Designing an antibody Fv against the hydrolase Caur_2542

The binder covers a loop-rich surface of Caur_2542, a UPF0173 metal-dependent hydrolase from Chloroflexus aurantiacus. The loops present prolines and aromatic rings, while neighbouring helices add charged, mostly acidic, side chains.

Target sequence: MATLGRNVTITLIGHGTFHLTTPEGRNILIDAWVDGNPVCPEPWKARVRENLAAIFVTHGHFDHIADLVDLARETGATVVCQYDMVPYLEGEGIPAAQLVGFNKGGTVTVADVRATMTTAHHSSTIYENGQIINLGTAAGYVLRFSNGFTVYHTGDTCVTMDMQIIGELYRPDLVILPIGDHFTMDPRQAAYALKLIGAKYAIPEHYGTFPILTGTPEALIEHCREFGVTTEVIALKPGESVS

Starting Fv: VH: EVQLVQSGAEVKKPGESLRISCKGSGYSFTSYYMHWVRQAPGQGLEWMGGINPSGGYTGYNQKFQGRVTISADKSISTAYLQWSSLKASDTAMYYCARLGYDFRGPFYFDYWGQGTLVTVSS VL: AIQLTQSPSSLSASVGDRVTITCSATQSVKWMHWYLQKPGQSPQLLIYLGSNRASGVPDRFSGSGSGTDFTLKISRVEAEDVGVYYCMQAFRYPYTFGQGTKVEIK

A model of the two together, with the target as the first chain:
Amino acid sequence: MATLGRNVTITLIGHGTFHLTTPEGRNILIDAWVDGNPVCPEPWKARVRENLAAIFVTHGHFDHIADLVDLARETGATVVCQYDMVPYLEGEGIPAAQLVGFNKGGTVTVADVRATMTTAHHSSTIYENGQIINLGTAAGYVLRFSNGFTVYHTGDTCVTMDMQIIGELYRPDLVILPIGDHFTMDPRQAAYALKLIGAKYAIPEHYGTFPILTGTPEALIEHCREFGVTTEVIALKPGESVS
Amino acid sequence: EVQLVQSGAEVKKPGESLRISCKGSGYSFTSYYMHWVRQAPGQGLEWMGGINPSGGYTGYNQKFQGRVTISADKSISTAYLQWSSLKASDTAMYYCARLGYDFRGPFYFDYWGQGTLVTVSS
Amino acid sequence: AIQLTQSPSSLSASVGDRVTITCSATQSVKWMHWYLQKPGQSPQLLIYLGSNRASGVPDRFSGSGSGTDFTLKISRVEAEDVGVYYCMQAFRYPYTFGQGTKVEIK
């Protein structure tokens, strides 16, 4: 297992939900599918709630926000999301004081993290009471920690040239990106995304949780060789950490 | 056409081991979780757990954790429910059920096996 | 665990009657599913995601509700509708079923 050596701990909770401990010891979550997540280890259901400072939300699909309202209310964590999700989440019972809404290209500081919202090419809806509720457009995040370590979480997306721009502007050390195929990039597309971004490390996500998501870290590694990509792939199992 | 065909009825004594099976056909077996649901005589339905047959990940209802083992052999499209030591209270009908999913919401059981009656008596 | 309580636990109806079954959850769920277990048969999916009819399910069946309270309705009961009706949630582990509503047809 690779060692980051930058006082950042990244744990795959399951599917697309990640727990990070920042250099200043603050805990953050990226997305919020925990209690109903079939691959989330039982101990981590309690641990994600401990001293949780912030939850960054990529988009409104159920496999990313199913536990968001409960977690936010239980923990008091700041919820950081695309602006148009704010009225929906407030209506669901998250106090306005906990909500930080912004949009693509903007930067906010929450805890010790500077978060810039990026594009992602994906739908963002939730099905409720027989209706499809539009929750804005999907997003990714560039997270810049106090010690300069930079994580780019692409969100759910296809491969896009925007990733080259993001790589050039922010020089992320580590990328978190989907490889599952069907709803997102497949492993070959993700390998090309890593070529565009140019990060030192990559953590694949969003695969295997639904059996139709057939992409694998092994296929990603093979396609990285195909494109001459030197990014080191760190394939975490649910509950595994890298630091 | 999707079909889930389970192994036949079993009569066992307490302390004996047992493995029952559920064979899926008419779909890509590795594309769906397979779950087990029990129904004690005269009682309702109770979820036991399930398996992703592609990667082998299992999730259990805590009530059954350590009491049963769920497994799958994807080469023959078959899921299994296994006890190492049966109790009389394990007497029930056991159903396999395929876990459907939809972009709109969480999971639901879209197809069910015919059931396997397990009788455990001394 | 999210406990689901159905009401009534049993009922007897005549062909053509309107039947209403409720399902109350101890915590909010976003989606409720309904199954029918006819006598001597496996359960079968009837309604999923609150209001969608499964393939082949007649339009006399409808589902509604949100939060903690959900309803299954049969607008005009037919003889073939006999069995035990279950609500079910798979929003959170453990997945849970209601205790069942037995429907008999006179």

All structures and binding changes here are computed predictions, not experimental observations. Numbering runs sequentially along each chain. Binder residues carry the label VH or VL, and unlabelled residues belong to the target.

At the start, VH Tyr33, VH Tyr101 and VH Phe107 together cover Pro38, Phe210 and Pro211, while VL Trp31 lies against Phe62 and Tyr127. VL Lys30 and VL Arg92 form salt bridges with acidic residues. Each variant is built on and compared with the parent, meaning the best design so far.

1. With VH Tyr57Ser + VH Pro106Trp, predicted affinity falls. In the parent, the tyrosine rests on Val39 and the proline grazes Phe62. The edits remove one aromatic side chain and add a larger one elsewhere, but the complex cannot be modelled reliably, so the cause remains open.

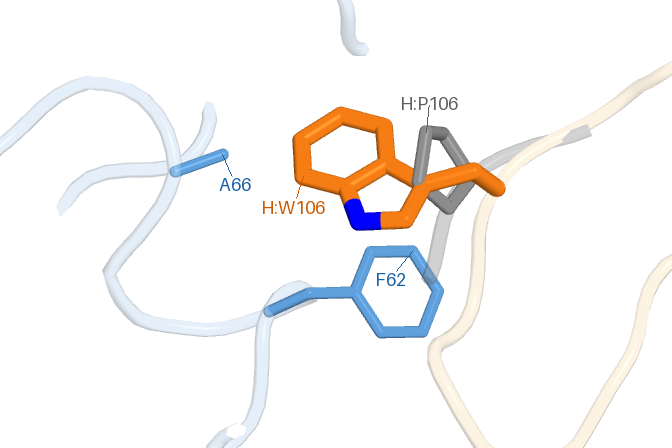
VH Pro106Trp near Phe62 and Ala66, with the old side chain gray, the new one orange and target residues blue. In every panel, a dashed line is a polar contact in that particular model; the text counts only contacts that most of the models share.

2. VH Phe103Trp + VL Lys30Tyr is expected to hurt badly. The phenylalanine only brushes Phe62, whereas the lysine pairs with Glu92 and Glu128. Neutral tyrosine cannot keep those salt bridges, although without a dependable structure neither edit can be singled out.

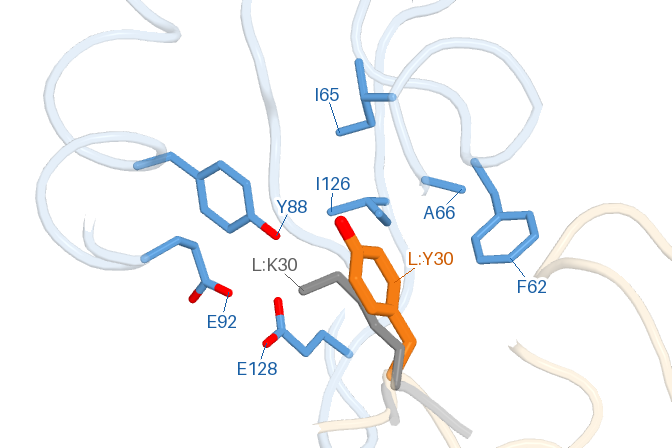
VL Lys30Tyr among target residues including Tyr88, Glu92 and Glu128.

3. Predicted affinity falls for VH Tyr57Ser + VH Pro106Ala + VL Phe91Trp. The replaced residues lie by Val39, Phe62 and Ala66, respectively, and the placement of their successors is uncertain. Proline restricts backbone motion, so one possibility is that alanine loosens CDR-H3.

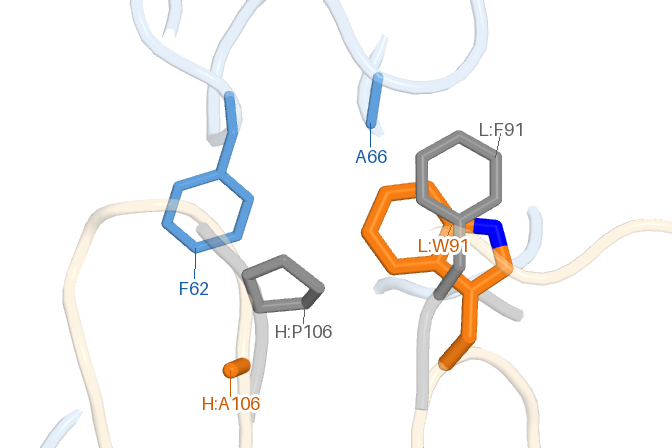
VL Phe91Trp and VH Pro106Ala beside Phe62 and Ala66.

4. For VH Tyr57Ser + VH Pro106Val + VL Phe91Trp, predicted affinity falls steeply. No trustworthy pose emerges. Only VH position 106 differs from variant 3, suggesting that branched valine suits this loop near Phe62 even less than alanine does.

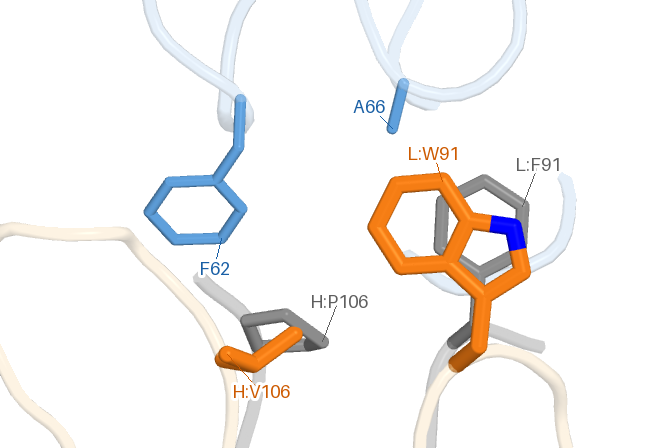
VL Phe91Trp and VH Pro106Val beside Phe62 and Ala66.

5. With VH Tyr57Ser + VL Phe91Trp, predicted affinity rises, and this variant becomes the parent. The serine gives up Val39, while the larger ring in CDR-L3 keeps Ala66 and extends to Gly36 and Asp67. The binder shifts, bringing VH Asn52 against Pro211 and moving VL Lys30 from Glu92 to Ala66. A broad indole plausibly fits well over small glycine and alanine residues, though the edits share the credit. The comparison also traces the losses in variants 3 and 4 to replacing VH Pro106.

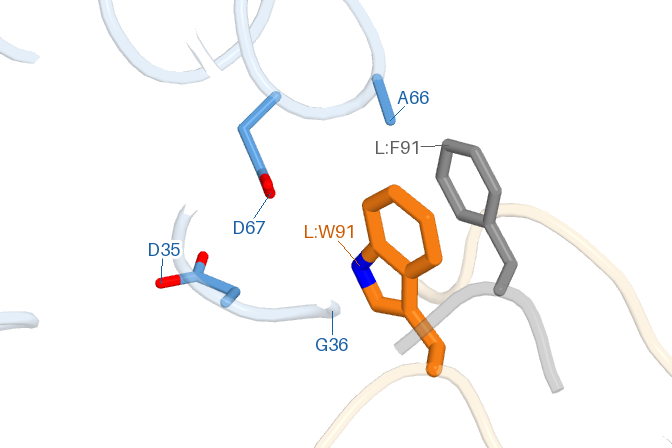
VL Phe91Trp with Asp35, Gly36, Ala66 and Asp67.

6. VL Lys30Leu + VL Arg92Lys is expected to hurt. Leucine loses the contact with Ala66, while the new lysine preserves arginine's salt bridge to Asp35. Elsewhere, despite some added contacts, VH Tyr101 leaves Phe210 and VL Trp91 leaves Gly36, so the cost may be spread across the interface.

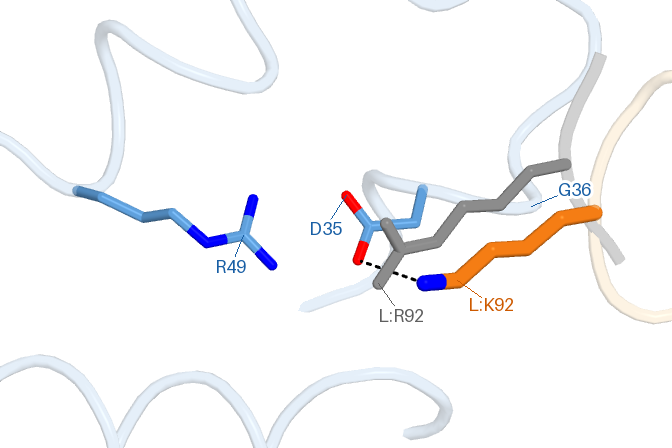
VL Arg92Lys with Asp35, Gly36 and Arg49.

7. Predicted affinity falls sharply with VH Ser31Asp + VH Ser54Lys. In the parent, VH Ser31 sits against Ile212 and VH Ser54 skims Pro211. Both edits introduce charge beside this loop, but the resulting model is too uncertain to explain the loss.

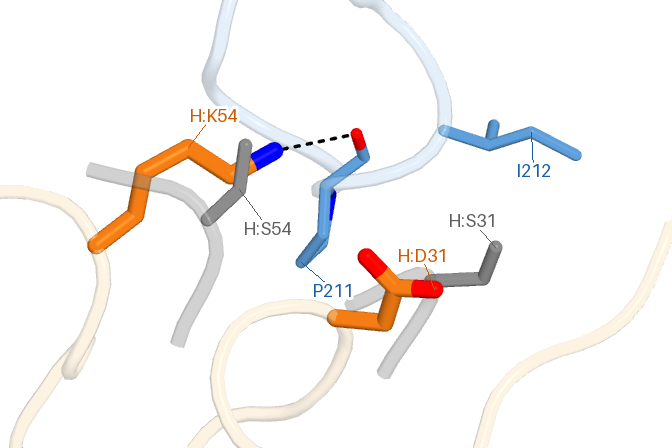
VH Ser31Asp and VH Ser54Lys near Pro211 and Ile212.

8. VH Ser31Asp + VL Leu49Lys + VL Gly50Val is expected to hurt greatly. The serine touches Ile212, while neither CDR-L2 residue holds a lasting contact in the parent. Added charge or bulk could disturb that loop's shape, but there is no reliable structure in which to check.

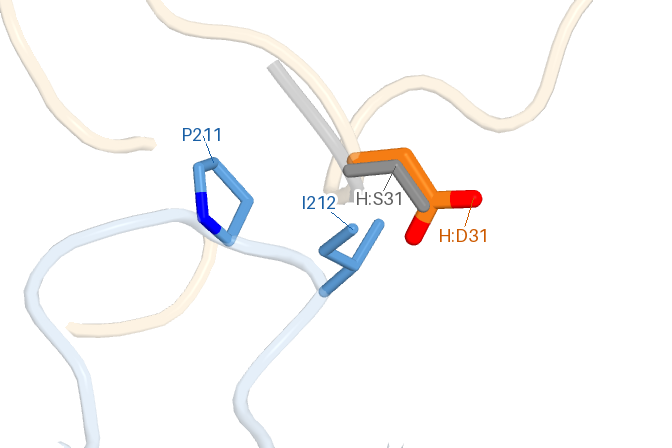
VH Ser31Asp near Pro211 and Ile212.

9. With VH Ser31Asp + VL Ser28Lys + VL Lys30Ser, predicted affinity falls a long way. Aspartate retains the Ile212 contact, and the new lysine just reaches Asp70. The short serine at VL position 30 no longer meets Ala66, and VL Trp91 loses Gly36, which suggests looser packing on the VL side.

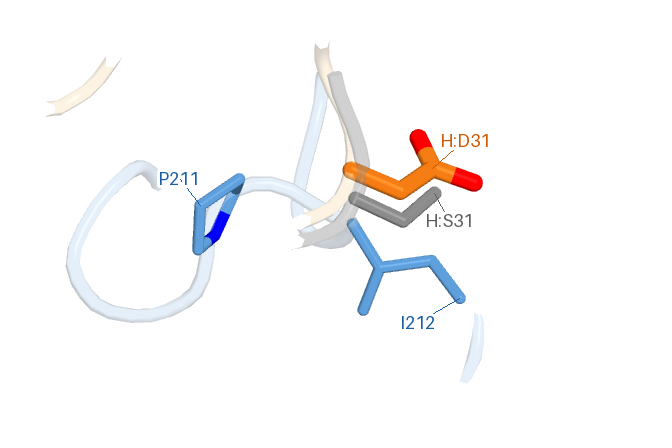
VH Ser31Asp alongside Pro211 and Ile212.

10. VH Ser31Val + VH Phe107Val brings a large fall in predicted affinity. The parent's serine meets Ile212, and its phenylalanine spans Pro38 and Phe210. Valine is probably too short to cover that span, but the new pose is unresolved and the edits are not tested separately.

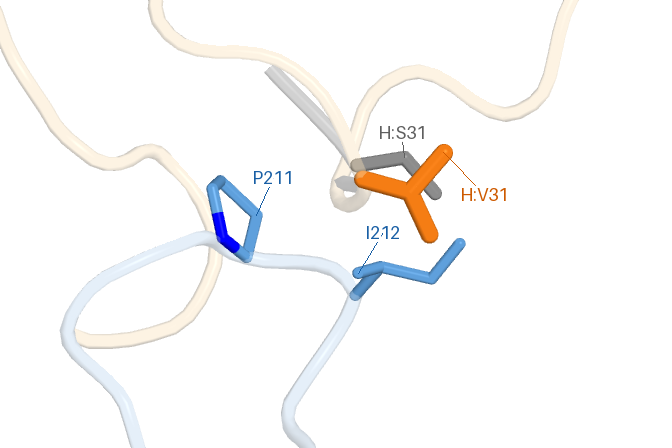
VH Ser31Val near Pro211 and Ile212.

11. VH Ser31Asp + VL Ser28Lys is expected to help, and both edits are carried forward. Aspartate stays against Ile212, while lysine replaces a noncontacting serine and forms a salt bridge with Asp70, a natural match for this acidic helix. VL Trp91 gains Asp35 as VL Arg92 loses its salt bridge there. Variant 9 differs only by VL Lys30Ser, so that edit accounts for its large predicted loss.

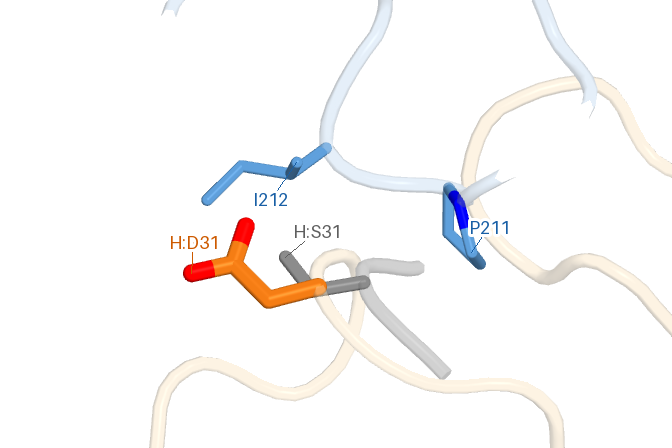
VH Ser31Asp beside Pro211 and Ile212.

12. Predicted affinity falls with VH Asp31Tyr + VH Tyr33Met + VH Tyr101Met. VH Tyr31 keeps Ile212, and VH Met101 reaches Phe62 and Phe183 as well as Phe210. However, VH Met33 lacks a hydroxyl and loses the hydrogen bond to the Thr209 backbone. The binder also moves, taking VL Lys28 away from Asp70 and close to the like-charged Arg73. Wider hydrophobic contact apparently does not repay these losses.

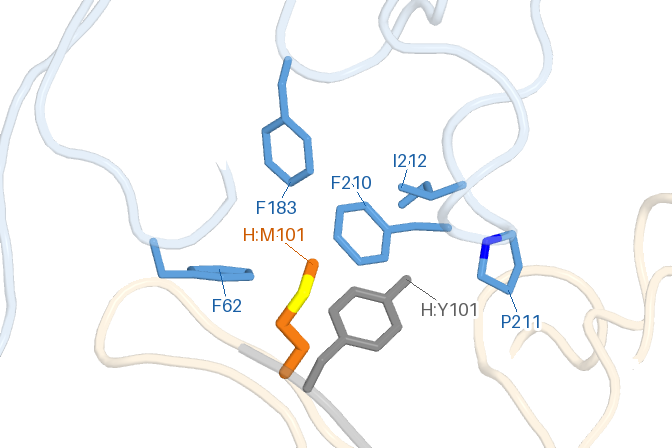
VH Tyr101Met with Phe62, Phe183, Phe210, Pro211 and Ile212.

13. VH Leu99Phe + VL Ser55Thr leaves predicted affinity about the same, so the parent stays. Neither position, in CDR-H3 and CDR-L2 respectively, engages the target consistently before or after. VL Trp31 picks up Phe62 without evident benefit.

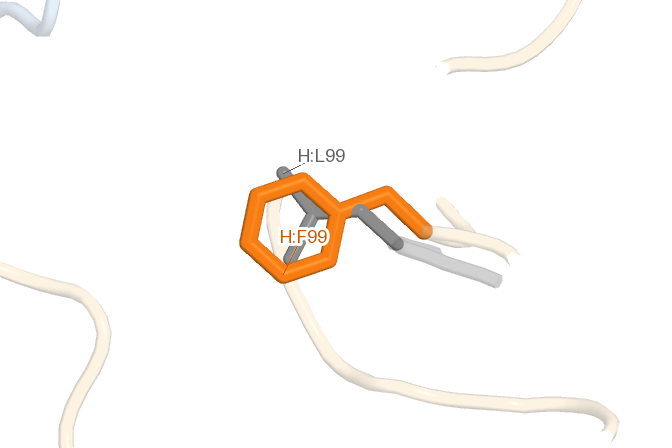
VH Leu99Phe, with no target residue near enough to show.

14. VH Arg98Lys + VL Lys30Arg + VL Ser55Thr is expected to hurt. Of these positions, only VL 30 steadily meets the target. Its arginine trades Ala66 for salt bridges to Glu92 and Glu128, a hydrogen bond to Tyr88 and contact with Ile126. These look attractive, but the accompanying shift separates VH Phe103 from Tyr127, VH Phe107 from Pro38 and VL Lys28 from Asp70, which may cost more.

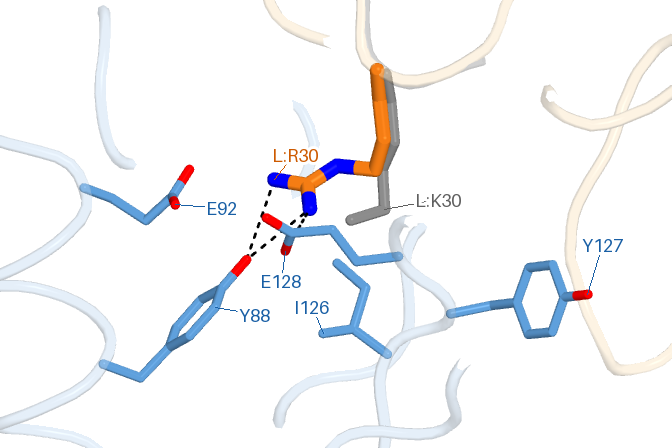
VL Lys30Arg near Tyr88, Glu92, Ile126 and Glu128, with the parent overlaid on the new pose.

15. For VH Gly50Tyr + VL Ser55Thr, predicted affinity falls heavily. The threonine stays off the target. Where glycine has no lasting contact, tyrosine lies against Pro38 and hydrogen-bonds to its backbone. Yet the binder is displaced: VH Tyr33 loses Thr209 and Pro211, and VH Asp31 loses Ile212. The added bulk may pry CDR-H1 from its seat.

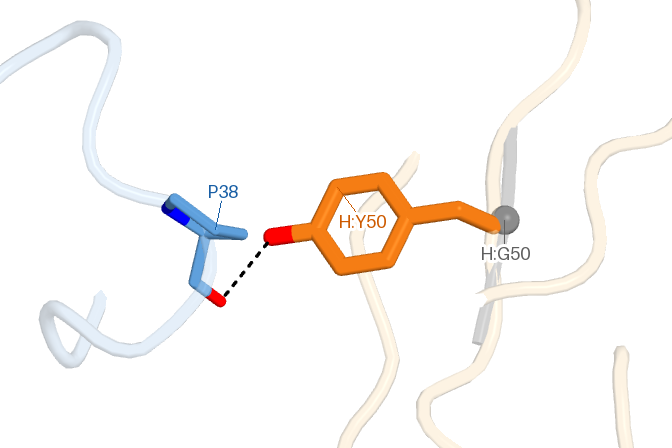
VH Gly50Tyr at Pro38, with the parent overlaid on the new pose.

16. Predicted affinity rises with VH Ser57Glu + VH Gly59Lys + VH Leu99Phe + VL Ser55Thr, giving a new parent. The last two edits make little difference in variant 13, which points to the CDR-H2 pair. The contacts explain little: lysine merely brushes Pro38, glutamate finds no stable partner, and VL Arg92 regains its salt bridge with Asp35.

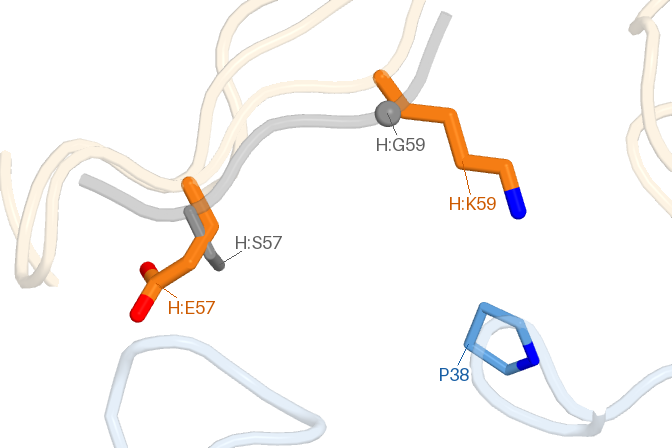
VH Gly59Lys and VH Ser57Glu with Pro38.

17. VH Ser28Thr + VH Ser54Asn + VH Gly55Ser + VH Glu57Asp + VH Phe99Leu is expected to help, and the whole set passes into the parent. VH Asn54 skims Pro211 and Thr214 just as serine does, and the other edited positions have no persistent contacts. VL Arg92 even loses its Asp35 salt bridge, so the contacts do not account for the gain.

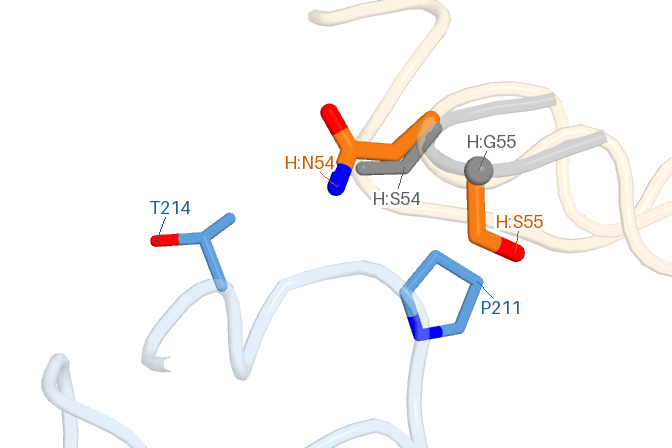
VH Ser54Asn and VH Gly55Ser near Pro211 and Thr214.

18. With VH Tyr101Phe + VH Phe107Leu + VL Tyr93Trp, predicted affinity falls. VH Phe101 adds Phe183 and Ile212, and VL Trp93 keeps Pro38 while hydrogen-bonding to the Gly36 backbone. But VH Leu107 holds Phe210 without reaching Pro38, and in the altered pose CDR-H3 loses packing against Tyr127, while VH Pro106 leaves Phe62. Disturbing that loop plausibly outweighs the additions.

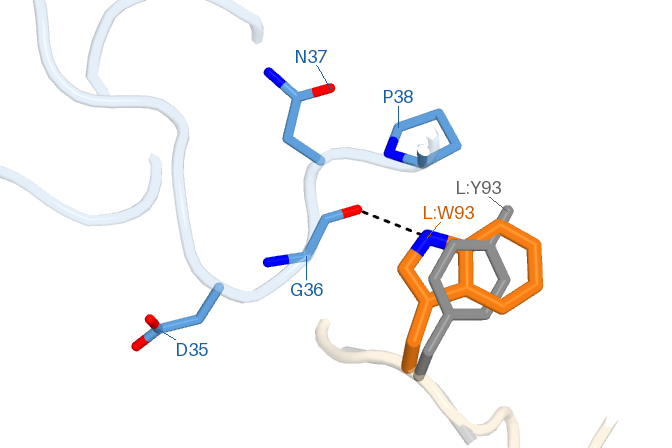
VL Tyr93Trp with Asp35, Gly36, Asn37 and Pro38, the parent overlaid on the new pose.

19. Predicted affinity is essentially unchanged by VH Asn54Tyr, and the edit is not kept. The ring turns a glancing contact with Thr214 into firmer packing, and VH Pro53 meets Pro211. Extra contact at this edge seems to be worth little.

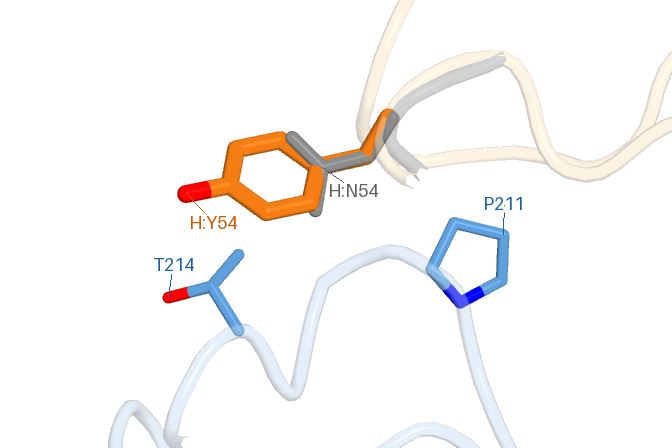
VH Asn54Tyr near Pro211 and Thr214.

The best design is variant 17, with predicted affinity far above that of the starting Fv. It carries VH Ser28Thr + Ser31Asp + Ser54Asn + Gly55Ser + Tyr57Asp + Gly59Lys and VL Ser28Lys + Ser55Thr + Phe91Trp. Its interface is modelled with confidence, and in it VL Arg92 pairs with Glu42, although the like-charged Lys45 is close by.

Final Fv: VH: EVQLVQSGAEVKKPGESLRISCKGSGYTFTDYYMHWVRQAPGQGLEWMGGINPNSGDTKYNQKFQGRVTISADKSISTAYLQWSSLKASDTAMYYCARLGYDFRGPFYFDYWGQGTLVTVSS VL: AIQLTQSPSSLSASVGDRVTITCSATQKVKWMHWYLQKPGQSPQLLIYLGSNRATGVPDRFSGSGSGTDFTLKISRVEAEDVGVYYCMQAWRYPYTFGQGTKVEIK

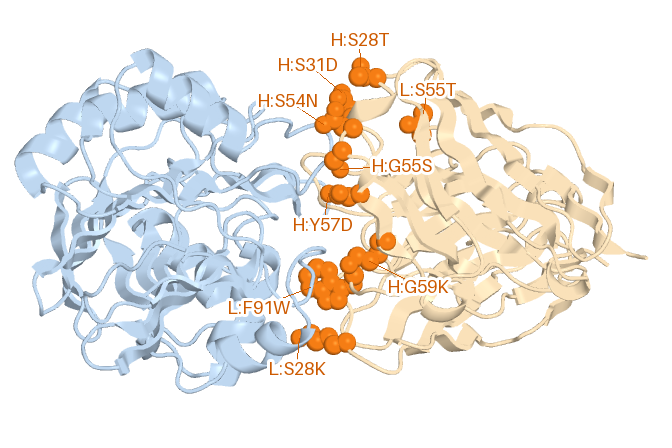
The final complex, with the target pale blue, the binder pale orange and side chains that differ from the start as orange spheres.

On the VH side, the predictions favor rings against the target's prolines and aromatic residues. VH Tyr33 covers Pro211 and hydrogen-bonds to the Thr209 backbone, VH Tyr101 meets Phe210, and VH Phe107 links Phe210 with Pro38. VH Phe103 and VH Arg104 lie against Tyr127. Most of this evidence comes from combined edits, but the preference for proline over alanine or valine at VH 106 is isolated directly.

On the VL side, they favor a broad tryptophan at VL 91 over Gly36 and Ala66, a tyrosine at VL 93 against Pro38, and long, positive lysines at VL 28 for Asp70 and at VL 30 for Ala66 and its backbone. Polar side chains suit the CDR-H2 rim, for reasons the contacts leave unclear.

The predictions argue against replacing VL Lys30 or VH Pro106, shrinking VH Phe107, or adding bulk at VH Gly50. Above all, new local contacts are not expected to help when they come at the expense of the established packing around Pro38, Tyr127 and the Thr209 to Ile212 loop.